Target, ribonuclease VapC from Hyphomicrobiales: MSRFVVDASIVLKWFFDEGDRAEARALLASGASLLAPTLVQAEVANALWKKKRAGAMTVEDAIHICAQLPPFFQRLFPVEPLLPVAIELSFRLDHAIYDCIYLSLARETDCPFLTADRRLARKAAGERDLPPILSLDHWRP

Starting nanobody, numbered sequentially along the chain: QVQLQESGGGLVQPGGSLRLSCAASGSKTGLISIGWYRQPPGKQREWVATIFMGVIKEYADSVKGRFAISRDNAKNTVYLQMNDLKPEDTAVYYCNAEFKGSESWGQGTQVTVSS

Co-folded model of the target and the binder:
């Protein structure tokens, strides 16, 4: 029944122990419906490239991780239809477009947005037209 | 929905090796991890090793350096290579598959390490 928009900050915690990995994996295992724009795939791929530079990732494993991502989402949404609202939010919040694409999706689907980005959560707090923005500490009802 | 079948258990002397197999059949959509658990005689089941999303390998401290988990995608099989076996490794070994909102268990395979 629970549906969430999640960004790359949440997805990456499934794989890497940078704090809150157990909670991120609990969300994944919970059966909750996860939504994201297709942008999340590019963001994860870029993070894996950074891990490769640090010696922590092979190209074969990175390809495998990215190929496994789509089944964990109820749907991955194209970016283009999200852009008008994302641009409006980006200008209003004075915040980079990439994060605002996630906010646009959350608004479009009327789903809470889970993110590890506390700065984004604070900027978007009190926006009347947005669903709740939650942290991993508070995703459970 | 996945069905799991373990094999490869048996009797082995201390210092020996065994390779356990977990053959998976059925739908793998939403498969998060496949792993091994064991239940020693008279004790609670304990975690041994996991492959998370086919890539990240994790081990219990008690088996690090001696056990290796691996996957053969062509055969839909996960392996547990157990080296330098000790009497405390004696247990029924279970394969587990974790999905979004559910999990599946195999029936178990007995590993006995005795001199």
């Amino acid at each position: 029944m629970s549906r969430f928009v999640v960004d790359a900050s949440i997805v990456l915690k499934w794989f890497f122990d940078e704090g809150d990995r157990a909670e991120a994996r609990a969300l994944l295992a919970s059966g909750a419906s996860l939504l994201a724009p297709t942008l999340v795939q590019a963001e994860v791929a870029n993070a894996l490239w950074k891990k490769k530079r640090a010696g922590a990732m092979t190209v074969e494993d990175a390809i495998h991780i990215c190929a496994q991502l789509p089944p964990f989402f109820q749907r991955l949404f194209p970016v283009e239809p999200l852009l008008p609202v994302a641009i409006e939010l980006s200008f209003r919040l004075d915040h980079a477009i990439y994060d605002c694409i996630y906010l646009s999706l959350a608004r479009e689907t009327d789903c809470p947005f889970l993110t590890a980005d506390r700065r984004l959560a604070r900027k978007a707090a009190g926006e009347r037209d947005l669903p709740p923005i939650l942290s991993l500490d508070h995703w459970r009802p | 929905q996945v069905q799991l079948q373990e094999s490869g258990g048996g009797l082995v002397q201390p210092g020996g090796s065994l390779r356990l197999s977990c053959a998976a059949s059925g739908s793998k959509t939403g498969l998060i991890s496949i792993g091994w658990y064991r239940q020693p005689p008279g004790k609670q089941r304990e975690w041994v090793a996991t492959i998370f999303m086919g890539v990240i390998k994790e081990y219990a401290d008690s088996v690090k350096g001696r056990f290796a988990i691996s996957r053969d995608n062509a055969k839909n099989t996960v392996y547990l290579q157990m080296n330098d076996l000790k009497p405390e490794d004696t247990a029924v070994y279970y394969c587990n598959a974790e999905f979004k909102g559910s999990e599946s268990w195999g029936q178990g395979t007995q590993v006995t390490v005795s001199s």

The structures and binding effects described here, however plausible, were computed rather than measured.

### Design 1

Applied to the starting nanobody, p.Phe52Gln was predicted to disfavor binding. In CDR2, Phe52 had rested against target Trp14, Phe15, Arg25 and Leu28, whereas the variant could not be placed reliably. Polar glutamine probably suited this largely hydrophobic patch poorly.

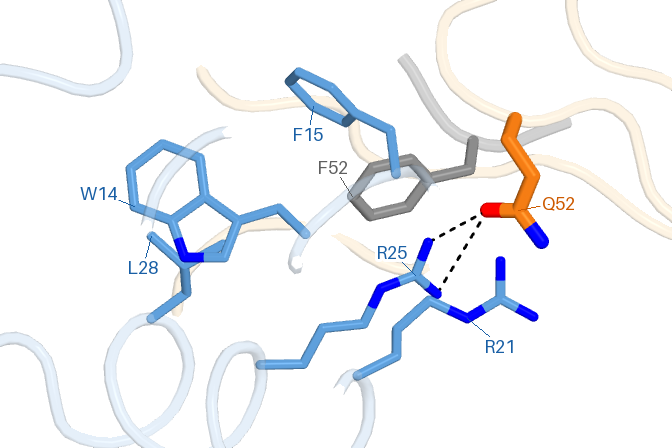
The p.Phe52Gln site (old side chain gray, new orange), with target Trp14, Phe15, Arg25 and Leu28 in blue. Only one of the repeated predictions is pictured each time, with dashes for its possible hydrogen bonds; some don't hold up in repeat predictions, and the text doesn't count them.

### Design 2

Predicted binding strength with p.Gly30Leu, p.Ile56Phe and p.Glu98Gln was higher than for the starting nanobody. All three original residues had only grazed the target. Now Leu30 (CDR1) lay against target Pro71 and Phe72, Phe56 (CDR2) against target Phe15, Met57 and Ile65, and Gln98 (CDR3) against target Ala29. Burying more nonpolar surface plausibly helped, though no single mutation could be credited. All three were kept.

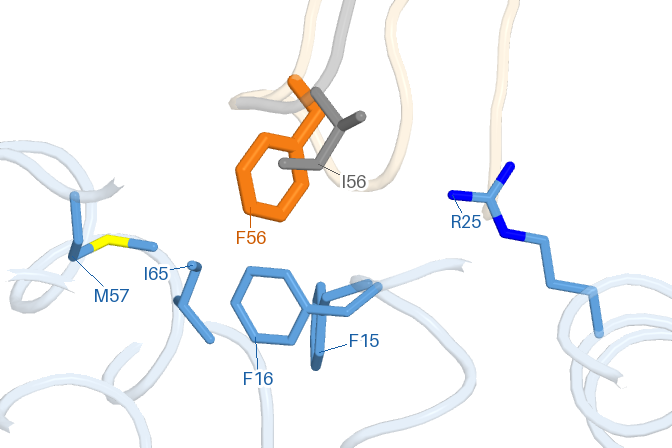
The p.Ile56Phe site, with target Phe15, Met57 and Ile65.

### Design 3

For p.Ile32Val, the computed result was a large loss of binding relative to the best design so far. Ile32 in CDR1 had nestled against target Leu28, Ala29 and Phe72, and valine gave no dependable complex. Being one carbon shorter, it may have underfilled that space.

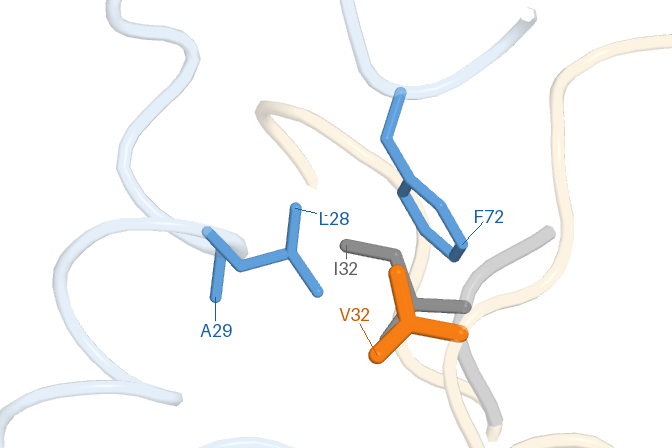
The p.Ile32Val site, with target Leu28, Ala29 and Phe72.

### Design 4

Combining p.Leu30Val, p.Leu31Arg and p.Gly101Phe made a much weaker predicted binder than the best design so far. Binder Leu30 had covered target Pro71 and Phe72, Leu31 had brushed the latter, and Gly101 in CDR3 had shared a backbone hydrogen bond with target Ala29. The variant's placement was uncertain, so lost packing, added charge and crowding could not be told apart.

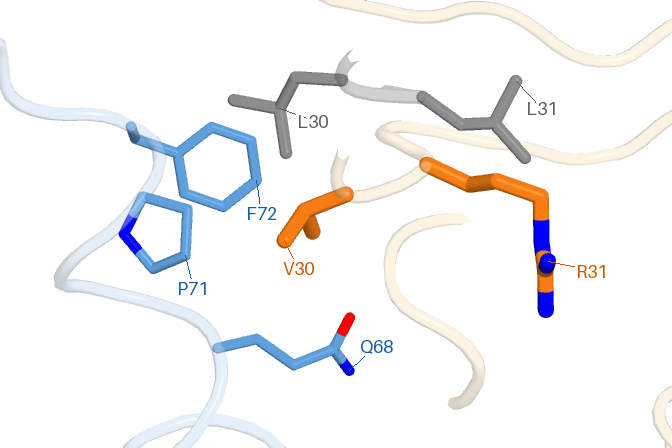
Mutations p.Leu30Val and p.Leu31Arg, with target Gln68, Pro71 and Phe72.

### Design 5

Between the best design so far and its variant with p.Ile32Leu and p.Phe99His, the better predicted binder was the former, by far. No trustworthy complex emerged. Binder Phe99 had only skimmed target Ala29, while Ile32 had fitted against target Leu28, Ala29 and Phe72. Leucine's different branching was therefore a suspect, but was not tested alone.

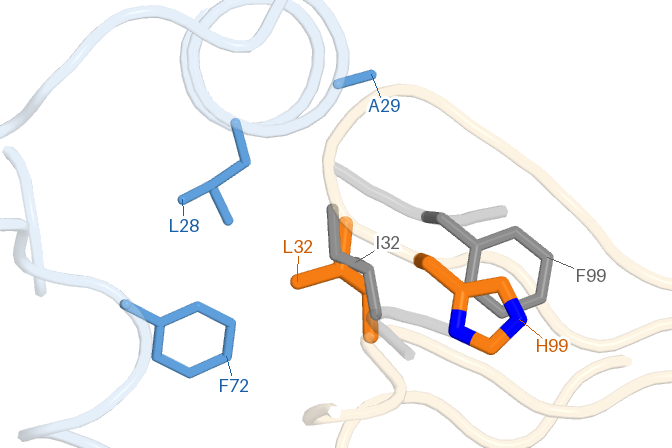
Mutations p.Ile32Leu and p.Phe99His, with target Leu28, Ala29 and Phe72.

### Design 6

Relative to the best design so far, p.Phe99Leu was predicted to favor complex formation, and it was kept. Either side chain at this CDR3 position scarcely reached target Ala29, so direct contacts did not explain the gain. Elsewhere, binder Met53 gained a backbone hydrogen bond to target Gln68, and binder Lys100 settled against target Phe72, suggesting an indirect adjustment of the loops.

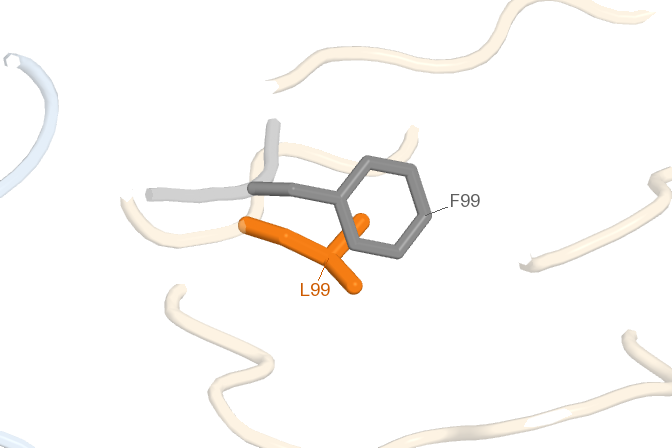
The p.Phe99Leu site, with no target residue close enough to draw.

### Design 7

Applied to the best design so far, p.Leu30Gly, p.Phe56Ile and p.Gln98Glu disfavored modelled binding. These reversals of design 2 left binder Gly30 and Glu98 with marginal contacts, and Ile56 leaning only on target Phe15. Binder Lys100 also left target Phe72. This supported the trio's value without separating its members.

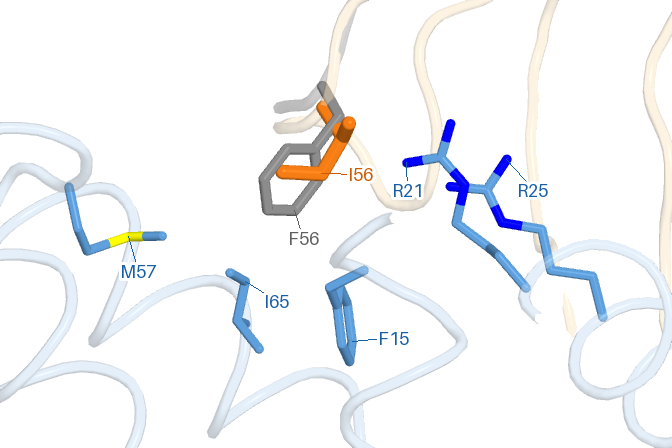
The p.Phe56Ile site, with target Phe15, Met57 and Ile65.

### Design 8

Expected binding strength with p.Ile32Leu, p.Phe52Arg and p.Gly101Ala was far lower than for the best design so far. Binder Ile32 and Phe52 had both packed around target Leu28, while Gly101 had bonded to the backbone of target Ala29. No convincing arrangement remained. Placing a charge near target Arg25, on a mostly nonpolar patch, was one of several possible causes.

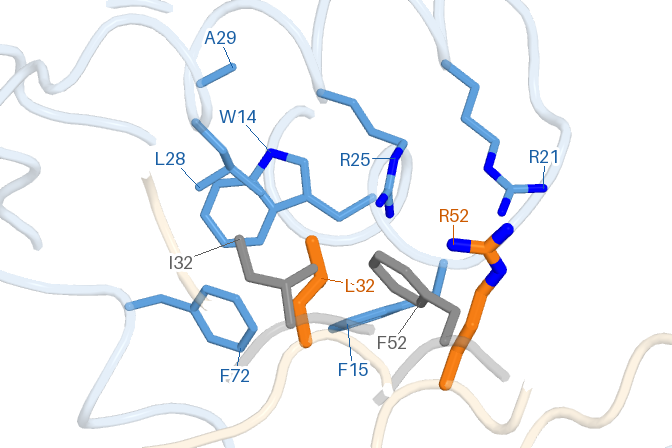
Mutations p.Phe52Arg and p.Ile32Leu, with target Trp14, Phe15, Arg25, Leu28 and Phe72.

### Design 9

For p.Thr29Phe, computed binding was about level with the best design so far. Neither residue at this CDR1 position made lasting contact with the target. Binder Met53 gained a backbone hydrogen bond to target His64 without evident benefit, and the mutation was set aside.

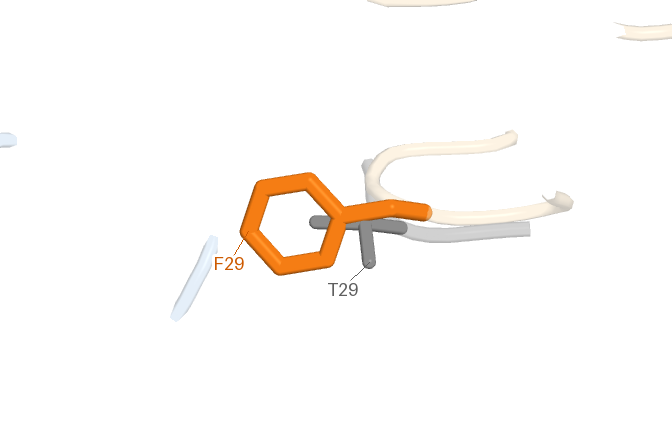
The p.Thr29Phe site, with no target residue near enough to show.

### Design 10

Together, p.Leu30Met, p.Val55Ile and p.Leu99Tyr made a weaker predicted binder than the best design so far. All three positions kept their target partners, so their own contacts offered no explanation. Binder Met53 switched its backbone hydrogen bond from target Gln68 to His64, and binder Lys100 lost its packing against target Phe72, which may have contributed.

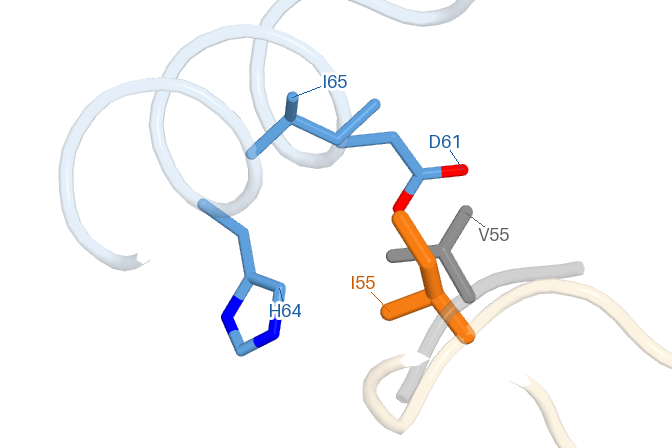
The p.Val55Ile site, with target Asp61, His64 and Ile65.

### Design 11

Between the best design so far and its variant with p.Phe52Tyr, p.Met53Tyr and p.Val55Ala, the binding prediction strongly preferred the former. Binder Phe52 and Met53 had together covered target Trp14, Phe15 and Phe72, and Val55 had met target Asp61, His64 and Ile65. The variant had no well-defined binding mode. Buried hydroxyls, extra bulk or alanine's short reach could each have been responsible.

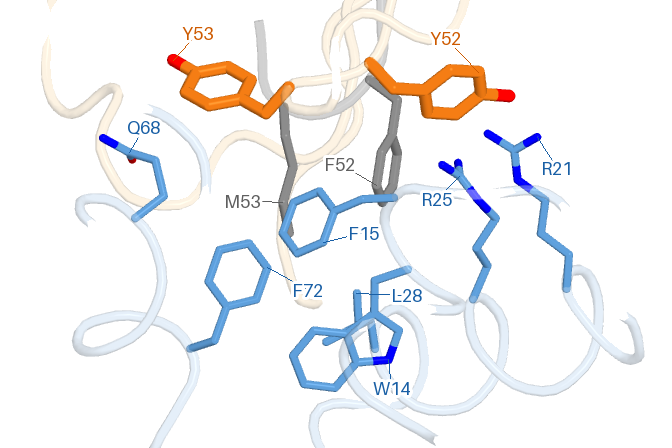
Mutations p.Met53Tyr and p.Phe52Tyr, with target Trp14, Phe15, Gln68 and Phe72.

### Design 12

Relative to the best design so far, p.Val55Ile left predicted complex formation essentially unaffected, and it was not kept. Like valine, isoleucine touched target Asp61 and His64, though it lost Ile65. Binder Met53 again swapped hydrogen bond partners, and binder Phe56 left target Met57. An extra nonpolar carbon apparently offered little beside an acidic residue.

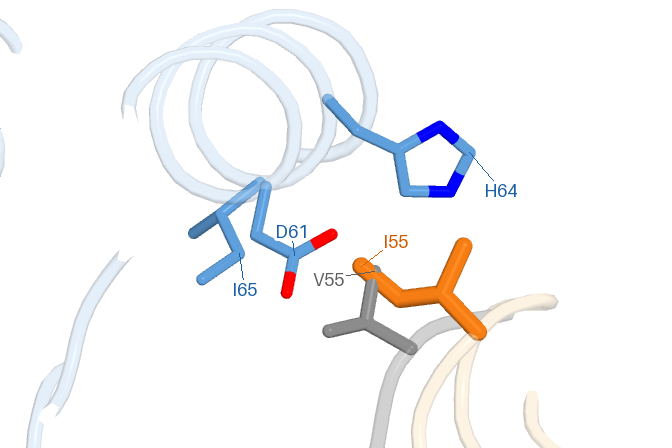
The p.Val55Ile site, with target Asp61, His64 and Ile65.

### Design 13

Applied to the best design so far, p.Thr29Phe and p.Val55Lys strongly favored predicted binding, and both were kept. Where valine had offered only packing, Lys55 formed a salt bridge with target Asp61 while still lying against His64. Nearby, binder Met53 now hydrogen-bonded to target His64 and rested on Gln68, and binder Phe56 traded target Met57 for Asp61. Binder Phe29 still made no steady contact and had been neutral alone, so lysine's complementary charge was the likely source of the gain.

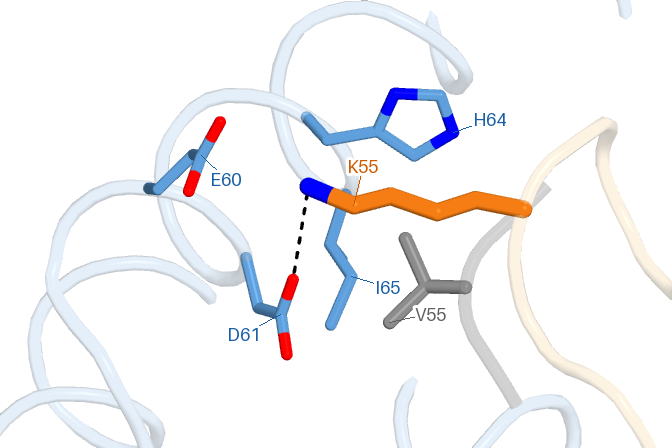
The p.Val55Lys site, with target Glu60, Asp61, His64 and Ile65.

### Design 14

Modelled binding strength for p.Lys55Phe was far lower than for the best design so far. Phenylalanine still reached target Asp61 and His64 but could not form the salt bridge. Hydrogen bonds from binder Met53 to target His64 and from binder Lys100 to target Leu28 also disappeared. Charge seemed to matter more here than bulk.

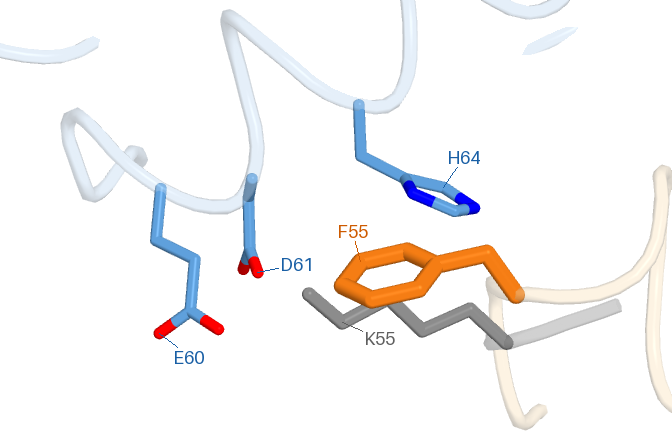
The p.Lys55Phe site, with target Glu60, Asp61 and His64.

### Design 15

For p.Leu30Ile, p.Gly54Asn and p.Phe56Thr, the predicted result was a large loss of binding against the best design so far. Binder Leu30 had covered target Pro71 and Phe72, Gly54 had grazed target His64, and Phe56 had spanned target Phe15, Asp61, His64 and Ile65. Threonine probably could not replace that ring, but the variant docked too uncertainly to assign blame.

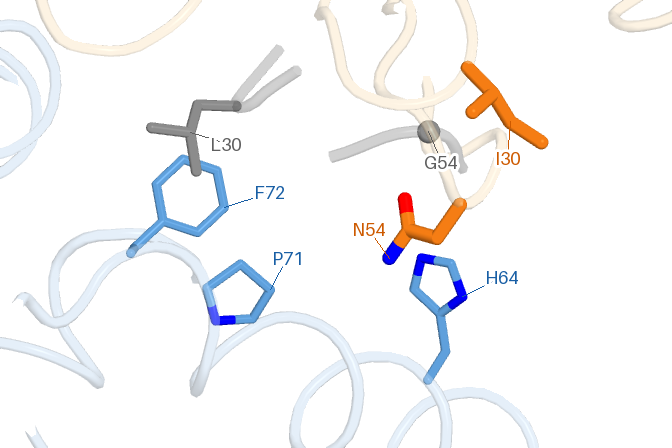
Mutations p.Leu30Ile and p.Gly54Asn laid onto the earlier design's pose, with target His64, Pro71 and Phe72.

### Design 16

Pairing p.Ile32Tyr with p.Leu99Ser made a much weaker predicted binder than the best design so far, with no credible complex. Tyrosine may have been too large for isoleucine's place against target Leu28, Ala29 and Phe72. Binder Leu99 had hardly touched the target, but design 6 suggested that this position could matter too.

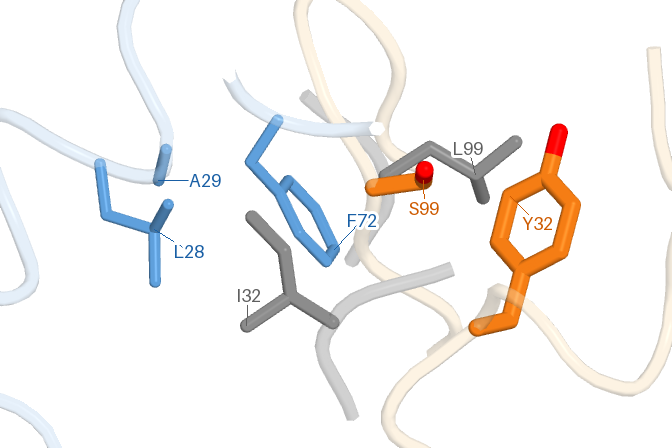
Mutations p.Ile32Tyr and p.Leu99Ser overlaid on the earlier pose, with target Leu28, Ala29 and Phe72.

### Design 17

Between the best design so far and its variant with p.Met53Leu and p.Phe56Ser, the former was expected to bind far better. Binder Met53 had lain against target Phe15, Gln68 and Phe72, and Phe56 had bridged target Phe15 and the helix bearing Ile65. The variant could not be positioned reliably, perhaps because the two changes dismantled this shared hydrophobic surface.

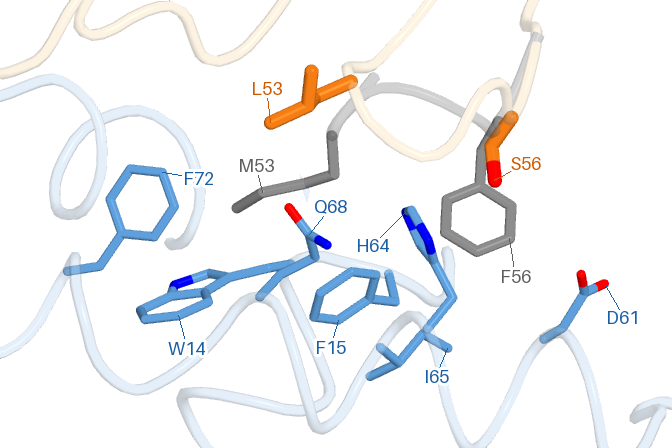
Mutations p.Met53Leu and p.Phe56Ser overlaid on the earlier pose, with target Phe15, Ile65, Gln68 and Phe72.

### Design 18

Relative to the best design so far, p.Gly54Asn was predicted to strongly disfavor complex formation. Glycine's faint contact with target His64 did not explain this, and the variant gave no reliable structure to inspect. The CDR2 turn may need glycine's flexibility or small size. This mutation alone could have accounted for the loss in design 15.

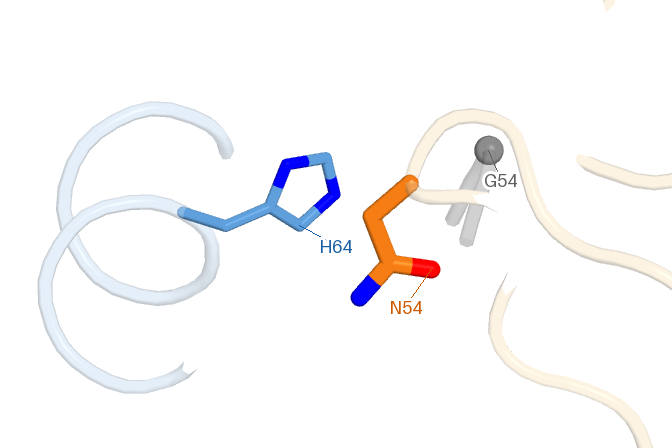
Mutation p.Gly54Asn overlaid on the earlier pose, with target His64.

### The best design and its lessons

Design 13 was the best overall, with far better predicted binding than the start and a confidently modelled interface. It carried p.Thr29Phe, p.Gly30Leu, p.Val55Lys, p.Ile56Phe, p.Glu98Gln and p.Phe99Leu.

Final sequence: QVQLQESGGGLVQPGGSLRLSCAASGSKFLLISIGWYRQPPGKQREWVATIFMGKFKEYADSVKGRFAISRDNAKNTVYLQMNDLKPEDTAVYYCNAQLKGSESWGQGTQVTVSS

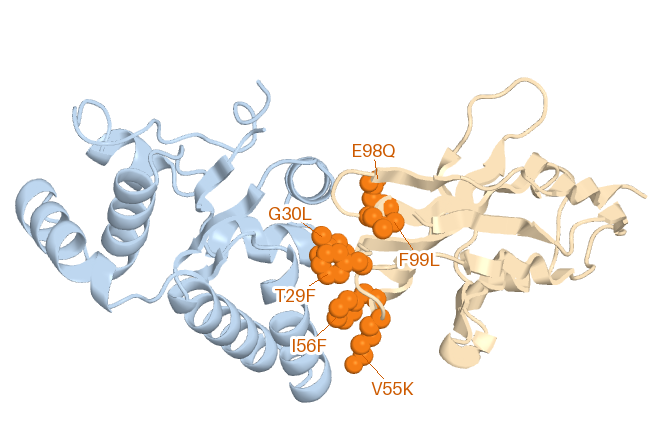
The final complex, with the target pale blue, the binder pale orange and side chains differing from the start as orange spheres.

The predictions favored a closely fitted hydrophobic core, with binder Leu30, Ile32, Phe52, Met53 and Phe56 covering the target surface around Trp14, Phe15, Leu28, Ile65 and Phe72. Single mutations supported Ile32 and Phe52, while the others were changed only in groups.

Around that core, they favored complementary charge, above all binder Lys55 against target Asp61. Binder Glu58 paired with target Arg21 and Arg25, though it was never varied. In CDR3, leucine was preferred at 99, Gln98 rested on target Ala29, and Lys100 and Gly101 hydrogen-bonded to the target backbone between Leu28 and Ala32.

On the binder, the predictions argued against resizing Ile32, making position 52 polar, replacing Gly54, removing the positive charge at 55 and, less certainly, shrinking Leu30 or Phe56.